Nanobody design against an SCP domain-containing protein

The target, an SCP domain-containing protein from Plakobranchidae: MNVFAETSLTLLATLTPVTRAAITALTESDRQFLLQKHNTYRANENAVTMPDLTWSASLASEAQAWADNCNFAHQTGQSWGENIAARTSGLSTNQNAMSLMVDQWTSESQYNTDGSFSCCSSSDYSCCHLTQVVWAATTEVGCGLAMCSTLTTSSGSMSDAAYLVCYYNPRGNSPTPTCTWDWSPYQVASK

The starting nanobody binder, numbered sequentially along its chain: EVQLVESGGGLVQPGGSLRLSCAASGFLFRRFFMSWVRQAPGKGLEWVSYISIIGDTTNYADSVKGRFTISRDNSKNTLYLQMNSLRAEDTASYYCARVNFFTGKPDVWGQGTLVTVSS

Here is the predicted structure of the unmutated complex.
Amino acid sequence: MNVFAETSLTLLATLTPVTRAAITALTESDRQFLLQKHNTYRANENAVTMPDLTWSASLASEAQAWADNCNFAHQTGQSWGENIAARTSGLSTNQNAMSLMVDQWTSESQYNTDGSFSCCSSSDYSCCHLTQVVWAATTEVGCGLAMCSTLTTSSGSMSDAAYLVCYYNPRGNSPTPTCTWDWSPYQVASK
Amino acid sequence: EVQLVESGGGLVQPGGSLRLSCAASGFLFRRFFMSWVRQAPGKGLEWVSYISIIGDTTNYADSVKGRFTISRDNSKNTLYLQMNSLRAEDTASYYCARVNFFTGKPDVWGQGTLVTVSS
């Protein structure tokens, strides 16, 4: 049991009644929060060029439809990039839950110890959520958020889970460039 | 070599303020959650605060909430703890720590800086 993580994820509310999970449909404020959180992480990169993303309503509509299925799996057959996350704690507001779920993706940076991003490759997927967030060539993002009484996973299910799905266009982590590890999510690595 | 070096400790009167700094080197500081942990004389370790990678999420132990502020400057590889309204019970060695997000536990520690609050 990770005591630090439990303490850091709670409102102290594990010791007080959290009488409701307050996950609702995304508001415009929530969409701007997700966009800004992506763009703040992108600005935190040490890349020569890392443009801000813009919000795509069409990607968001598709992401919401997938999230509403409450199936914790990547959607197959689409041309856009995809990040998914789920949580059963920290659900006091949409923005608190979404912040923690984006942080799950970007905390994969701890596996990128030398800055090469080799942790996302054809043979290593340890940081591929991170590399999609910071994929310089990606220009658009759209996300959906669902509260799932039962979220189906490959190994079973999660009860009362928030499920965040974000779609990205153009997709990152693409094997269409050769994914031999002289390559990174930074569009121009001025070296 | 991964290093965390704390500074800014010292003697202060109750009600006073101090700002601690932690200089990080040997790793990609901007990629990690960071935390402060303290140890009062003769006592165990007490978690004080953590901060997310980009600084937008912070959390505090109840004992310091409202008085202490954690912050970071990723361009300078530096973590800070602003401590206001200090009390005698804040007397401790303060440690900067790198956090493994997935375990929630510190995996790299500094050597600490002593804060003494005496009336």

Every structure and binding outcome here is predicted by computer rather than measured.

Round 1. Q: What do I53Y in the binder's CDR2 and K105E in its CDR3 do? A: Computed binding goes up sharply, and this design becomes the parent, the base for further swaps. The tyrosine keeps isoleucine's contact with target Y41 and adds T106 and S109. The binder shifts, and its R31 trades a salt bridge to target E45 for hydrogen bonds with Q110 and N112. Position 105 makes no lasting contact, so the larger ring is the likelier cause, though neither swap is tested alone.

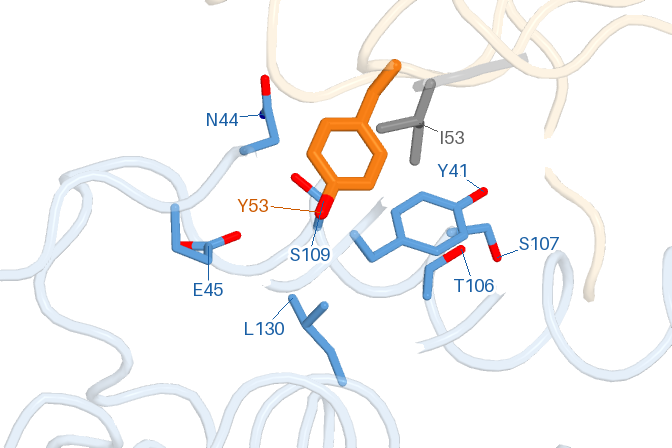
I53Y, with the old side chain gray, the new one orange and target residues, including Y41, T106 and S109, blue. Each close-up shows one of several predicted models, with close polar atoms joined by dashes; some don't hold up in repeat predictions, and the text doesn't count them.

Round 2. Q: How does the parent respond to F33N in CDR1 with T57K in CDR2? A: Predicted binding is greatly reduced, and the parent stays. No reliable complex emerges. Binder F33 had rested against target D103 and S107, while T57 hydrogen-bonded to target K37. Losing the ring or putting lysine beside lysine could each be responsible.

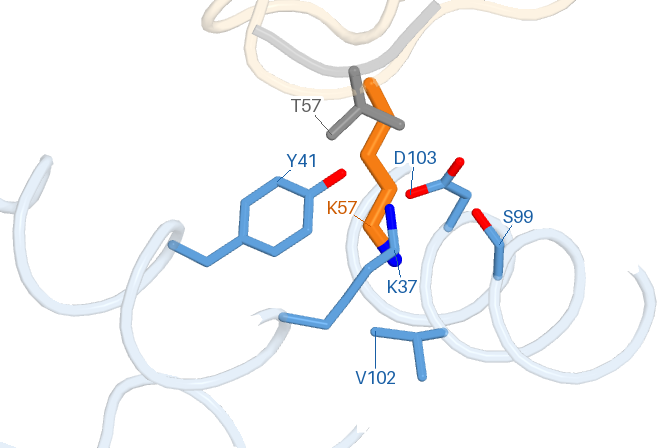
T57K, overlaid on the parent's pose, with target K37 and D103.

Round 3. Q: What about F32L in CDR1 with N100T in CDR3? A: Computed binding goes down, so neither is kept. Both binder positions still reach target Q110, the second only faintly. However, the binder moves, and its F102 loses target E108 and Y111. Either swap might have disturbed the loops.

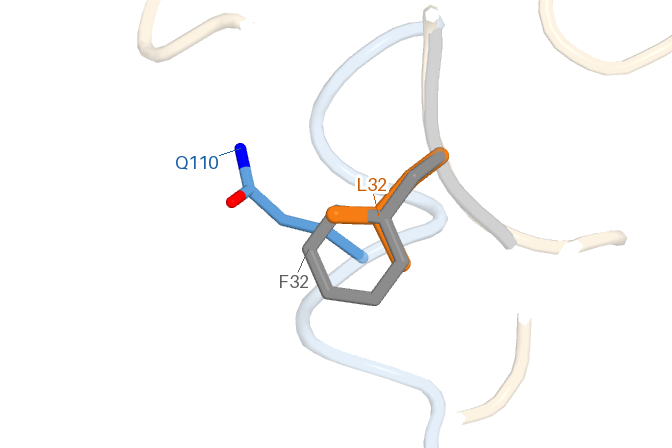
F32L with target Q110.

Round 4. Q: What follows from R31Y in CDR1 with T57S in CDR2? A: Predicted binding is improved, and both enter the parent. Binder Y31 retains the backbone hydrogen bonds to target S109 and Q110 and lies against the target loop at N112 and T113. Binder S57 hydrogen-bonds to target S99 and D103 as well as K37. A flat ring and a less hindered hydroxyl may both contribute.

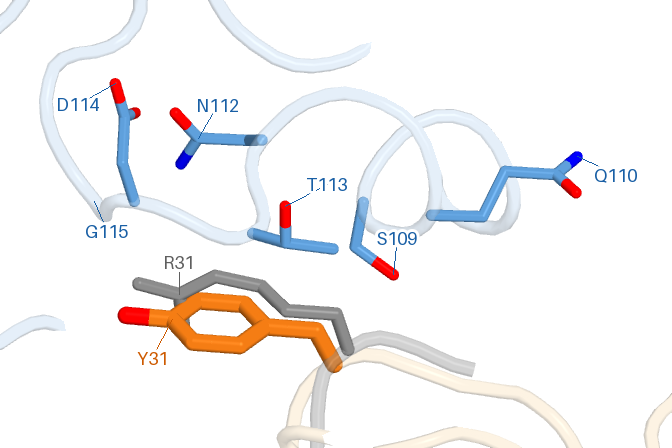
R31Y with target S109, Q110, N112 and T113.

Round 5. Q: What happens with F33L in CDR1 and F101A in CDR3? A: Computed binding goes down steeply, and both are discarded. The model cannot place the binder with confidence. Together these phenylalanines covered D103, Q104 and S107 on a target helix, and smaller side chains probably leave that surface exposed.

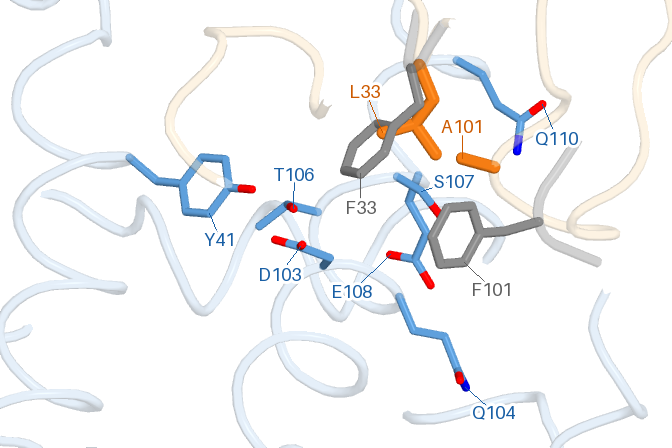
F101A and F33L, overlaid on the parent's pose, with target D103, Q104 and S107.

Round 6. Q: How does S57Q fare alone? A: Predicted binding is reduced, so serine stays. Glutamine keeps the hydrogen bond to target S99 but loses K37 and D103. The binder shifts, and its Y31 and F32 leave target T113. Glutamine seems too long for this polar site.

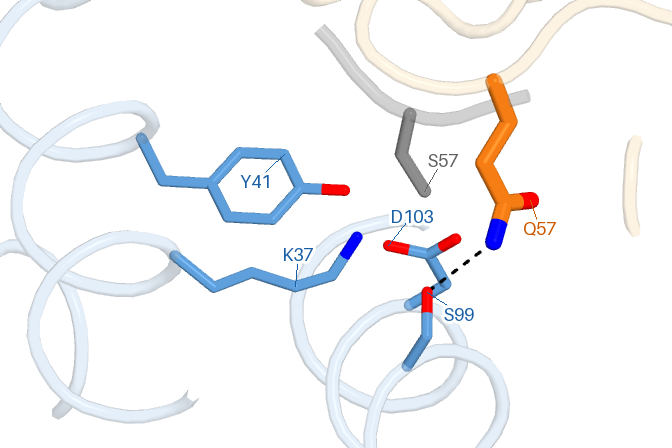
S57Q with target K37, S99 and D103.

Round 7. Q: What does V99T in CDR3 do? A: Computed binding goes up, giving a new parent. Like valine, the similarly shaped threonine only grazes target Q110. Elsewhere, binder V37, Y50 and S52 gain contacts with target L11, D103 and Y41, respectively. The benefit may be indirect, since the residue's own contacts do not explain it.

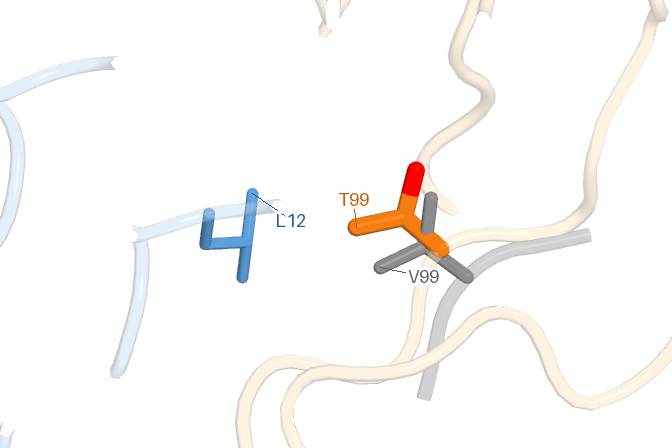
V99T with target L12.

Round 8. Q: And G104M, also in CDR3? A: Predicted binding is reduced, and glycine stays. It had brushed target L9 through L12, whereas methionine finds no stable partner. Binder framework residues V37 and W47 lose target L11, and W47 also loses L12. Glycine may leave room for this target segment to settle.

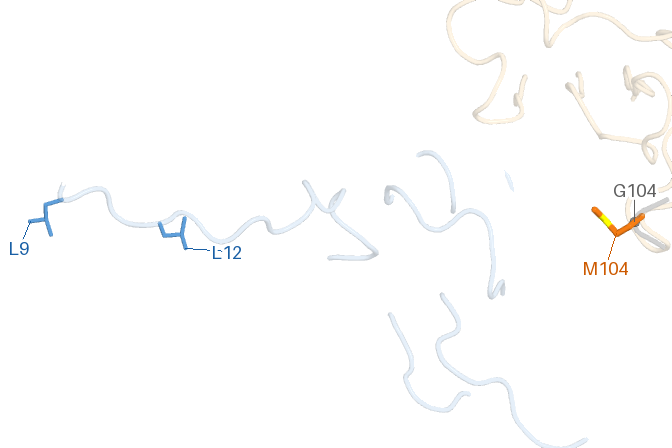
G104M with target L9 and L12.

Round 9. Q: What comes of pairing F32S with S57H? A: The pair sends computed binding far down and is dropped. Binder S32 lacks the ring's contacts with target Q110 and T113. Binder H57 touches target L100 but gives up the hydrogen bonds to K37 and D103. The binder shifts, plausibly because two anchors weaken together.

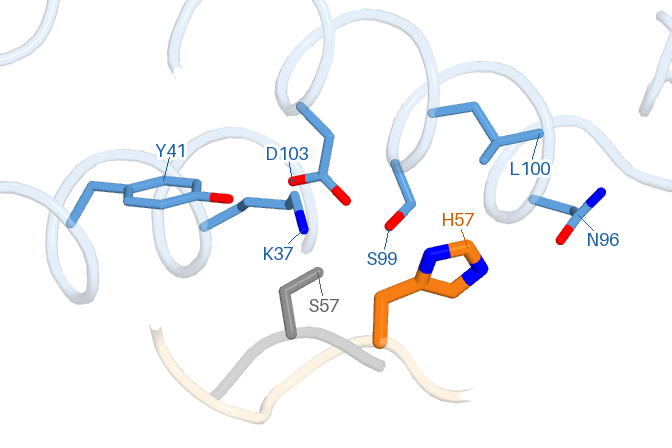
S57H with target K37, L100 and D103.

Round 10. Q: How do S52K in CDR2 and F102V in CDR3 fare? A: Predicted binding is greatly reduced, and the parent stands. No dependable binding arrangement appears. Binder S52 had sat against target Y41, and binder F102 against target E108 and Y111. Lysine may crowd the first site, and valine may underfill the second.

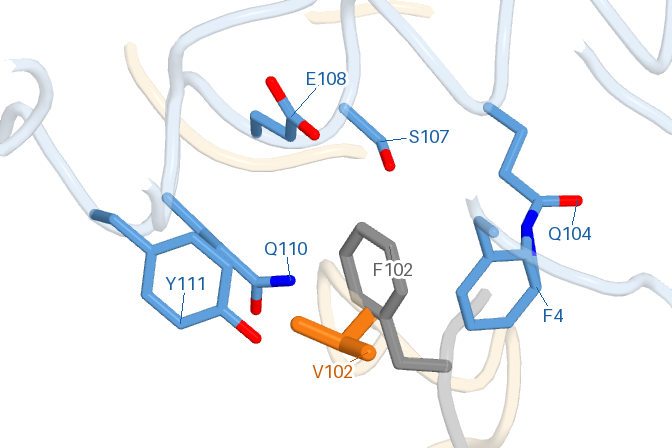
F102V, overlaid on the parent's pose, with target E108 and Y111.

Round 11. Q: What is the effect of Y50L in CDR2? A: Computed binding goes down sharply, so tyrosine stays. Its ring met target L12, L100 and D103, and it also hydrogen-bonded to D103. Leucine holds none of these, and a new salt bridge from binder D56 to target K37 does not compensate. This mixed site appears to need tyrosine's reach and hydroxyl.

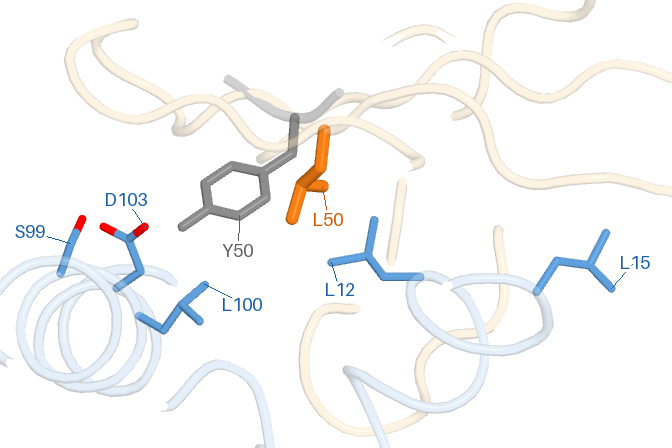
Y50L with target L12, L100 and D103.

Round 12. Q: What does N100S do alone? A: Predicted binding is reduced, and asparagine is retained. Either residue merely skims target Q110, yet the binder's framework loses contacts with target L11 and L12. Asparagine may help shape CDR3, though the contacts cannot show this.

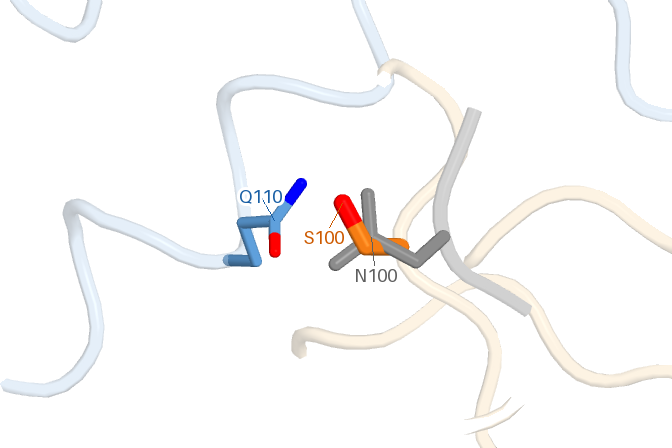
N100S with target Q110.

Round 13. Q: What if N100S comes with P106R, also in CDR3? A: Computed binding goes down against the parent, which remains. Binder P106 had touched target L11, while arginine makes no steady contact. Proline plausibly suits that greasy neighbor better, but N100S alone already lowers the prediction, leaving arginine's share uncertain.

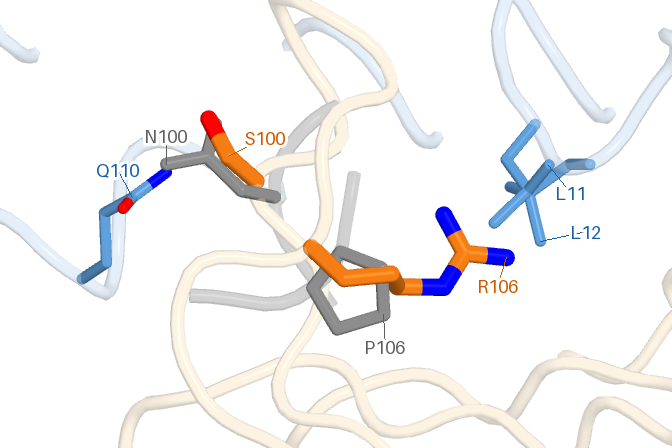
P106R and N100S with target L11, L12 and Q110.

Round 14. Q: What results from I54A in CDR2 with F102M? A: Predicted binding is much reduced, and neither carries forward. Binder I54 covered T40, Y41 and N44 on a target helix, but alanine only grazes N44. Methionine replaces the ring's firm contacts with target E108 and Y111 with scattered light ones. Both sites probably lose close packing.

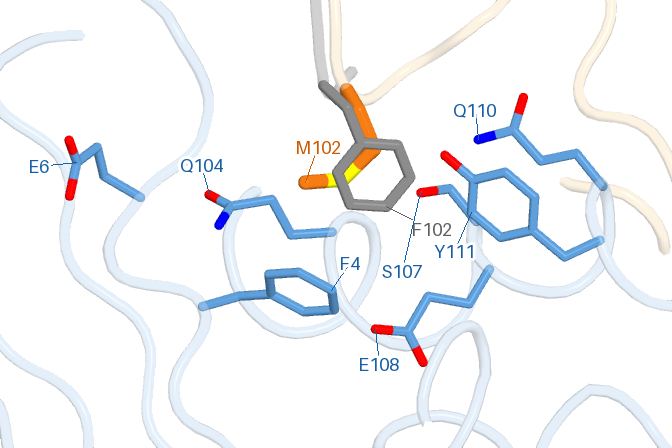
F102M with target S107, E108, Q110 and Y111.

Round 15. Q: How about F32A with S52F? A: Computed binding goes down a long way, so the parent holds. Alanine loses target Q110 and T113, and binder F52 meets target D103 instead of Y41. As the binder moves, its Y31 leaves target N112 and T113. A missing ring, added bulk or both could explain this.

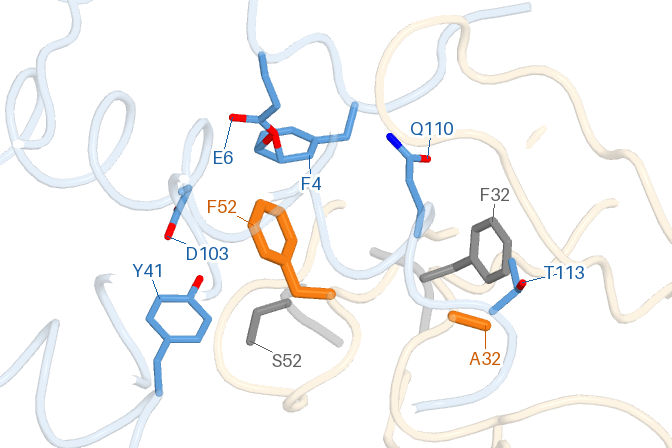
S52F and F32A with target Y41, D103, Q110 and T113.

Round 16. Q: What do Y53W and S57A do together? A: Predicted binding is greatly reduced, and both are set aside. Tryptophan adds target N44 and L130 to tyrosine's contacts, but alanine has no hydroxyl for target K37 and D103. The binder shifts, and its Y31 loses a backbone hydrogen bond to target Q110. A broader contact at one position does not guarantee a better overall fit.

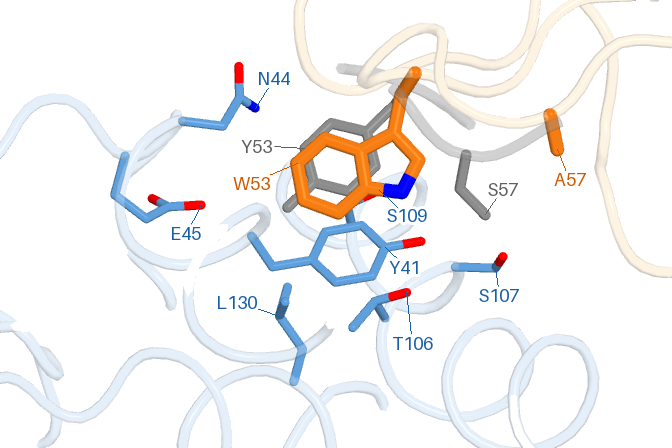
Y53W and S57A with target Y41, N44, T106, S109 and L130.

Round 17. Q: What happens with Y31E and E105G? A: Computed binding goes down heavily, leaving the parent in place. The model finds no convincing complex. Binder E105 only brushed target T10, so losing the ring against target N112 and T113 is the likelier cause, although glycine could also loosen CDR3.

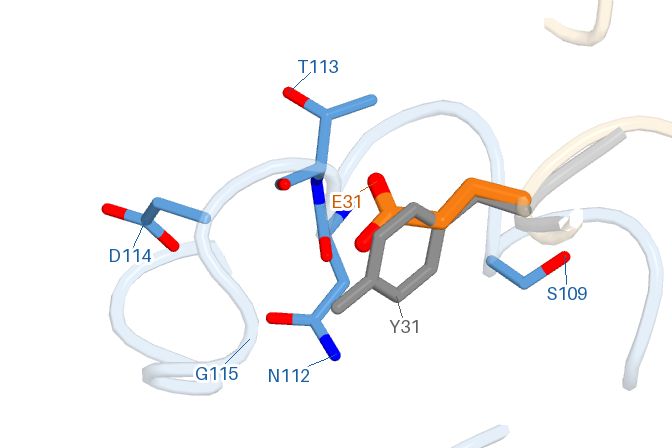
Y31E, overlaid on the parent's pose, with target N112, T113 and D114.

Round 18. Q: How does S52Y fare alone? A: Predicted binding is far lower, and serine stays. The binder has no reliable placement. Serine fitted against target Y41, and this result, like those with lysine and phenylalanine, suggests little room there.

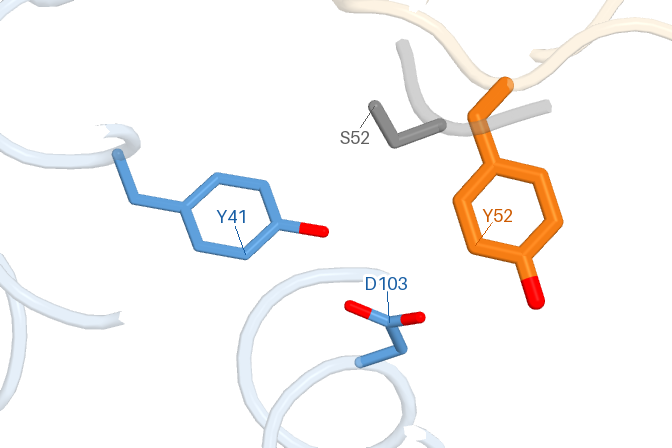
S52Y, overlaid on the parent's pose, with target Y41 and D103.

The best design comes from round 7 and carries R31Y, I53Y, T57S, V99T and K105E. Its interface is confidently modelled, and its predicted binding is greatly improved over the start.

Its sequence: EVQLVESGGGLVQPGGSLRLSCAASGFLFRYFFMSWVRQAPGKGLEWVSYISYIGDSTNYADSVKGRFTISRDNSKNTLYLQMNSLRAEDTASYYCARTNFFTGEPDVWGQGTLVTVSS

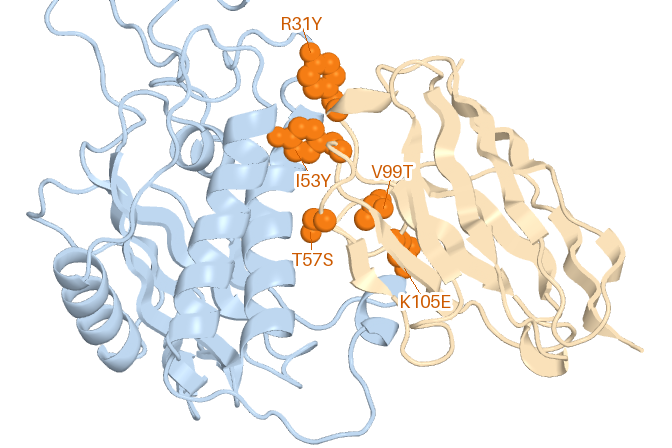
The final complex, with the target pale blue, the binder pale orange and side chains that differ from the start as orange spheres.

For this target, the predictions favor aromatic side chains spread over its helices and the adjoining loop. Binder Y31 and F32 cover target Q110 through T113, while binder F33, F101 and F102 lie along target D103 through Y111. Binder Y53 and the hydrophobic I54 sit around target Y41. Binder Y50 offers a ring to target L12 and L100 and a hydrogen bond to D103. Of these, only Y50 is isolated by a single swap.

The predictions also favor small residues in particular places: serine at binder position 52, serine's hydroxyl at 57 for target K37 and D103, and glycine at 104. Binder T99 and N100 seem to help indirectly, and binder V37, L45, W47 and P106 form a nonpolar bed for target L11. The changes to avoid are shrinking the aromatic residues, adding bulk at 52, 57 or 104, and disturbing CDR3 in ways that separate the framework from the target's leucines.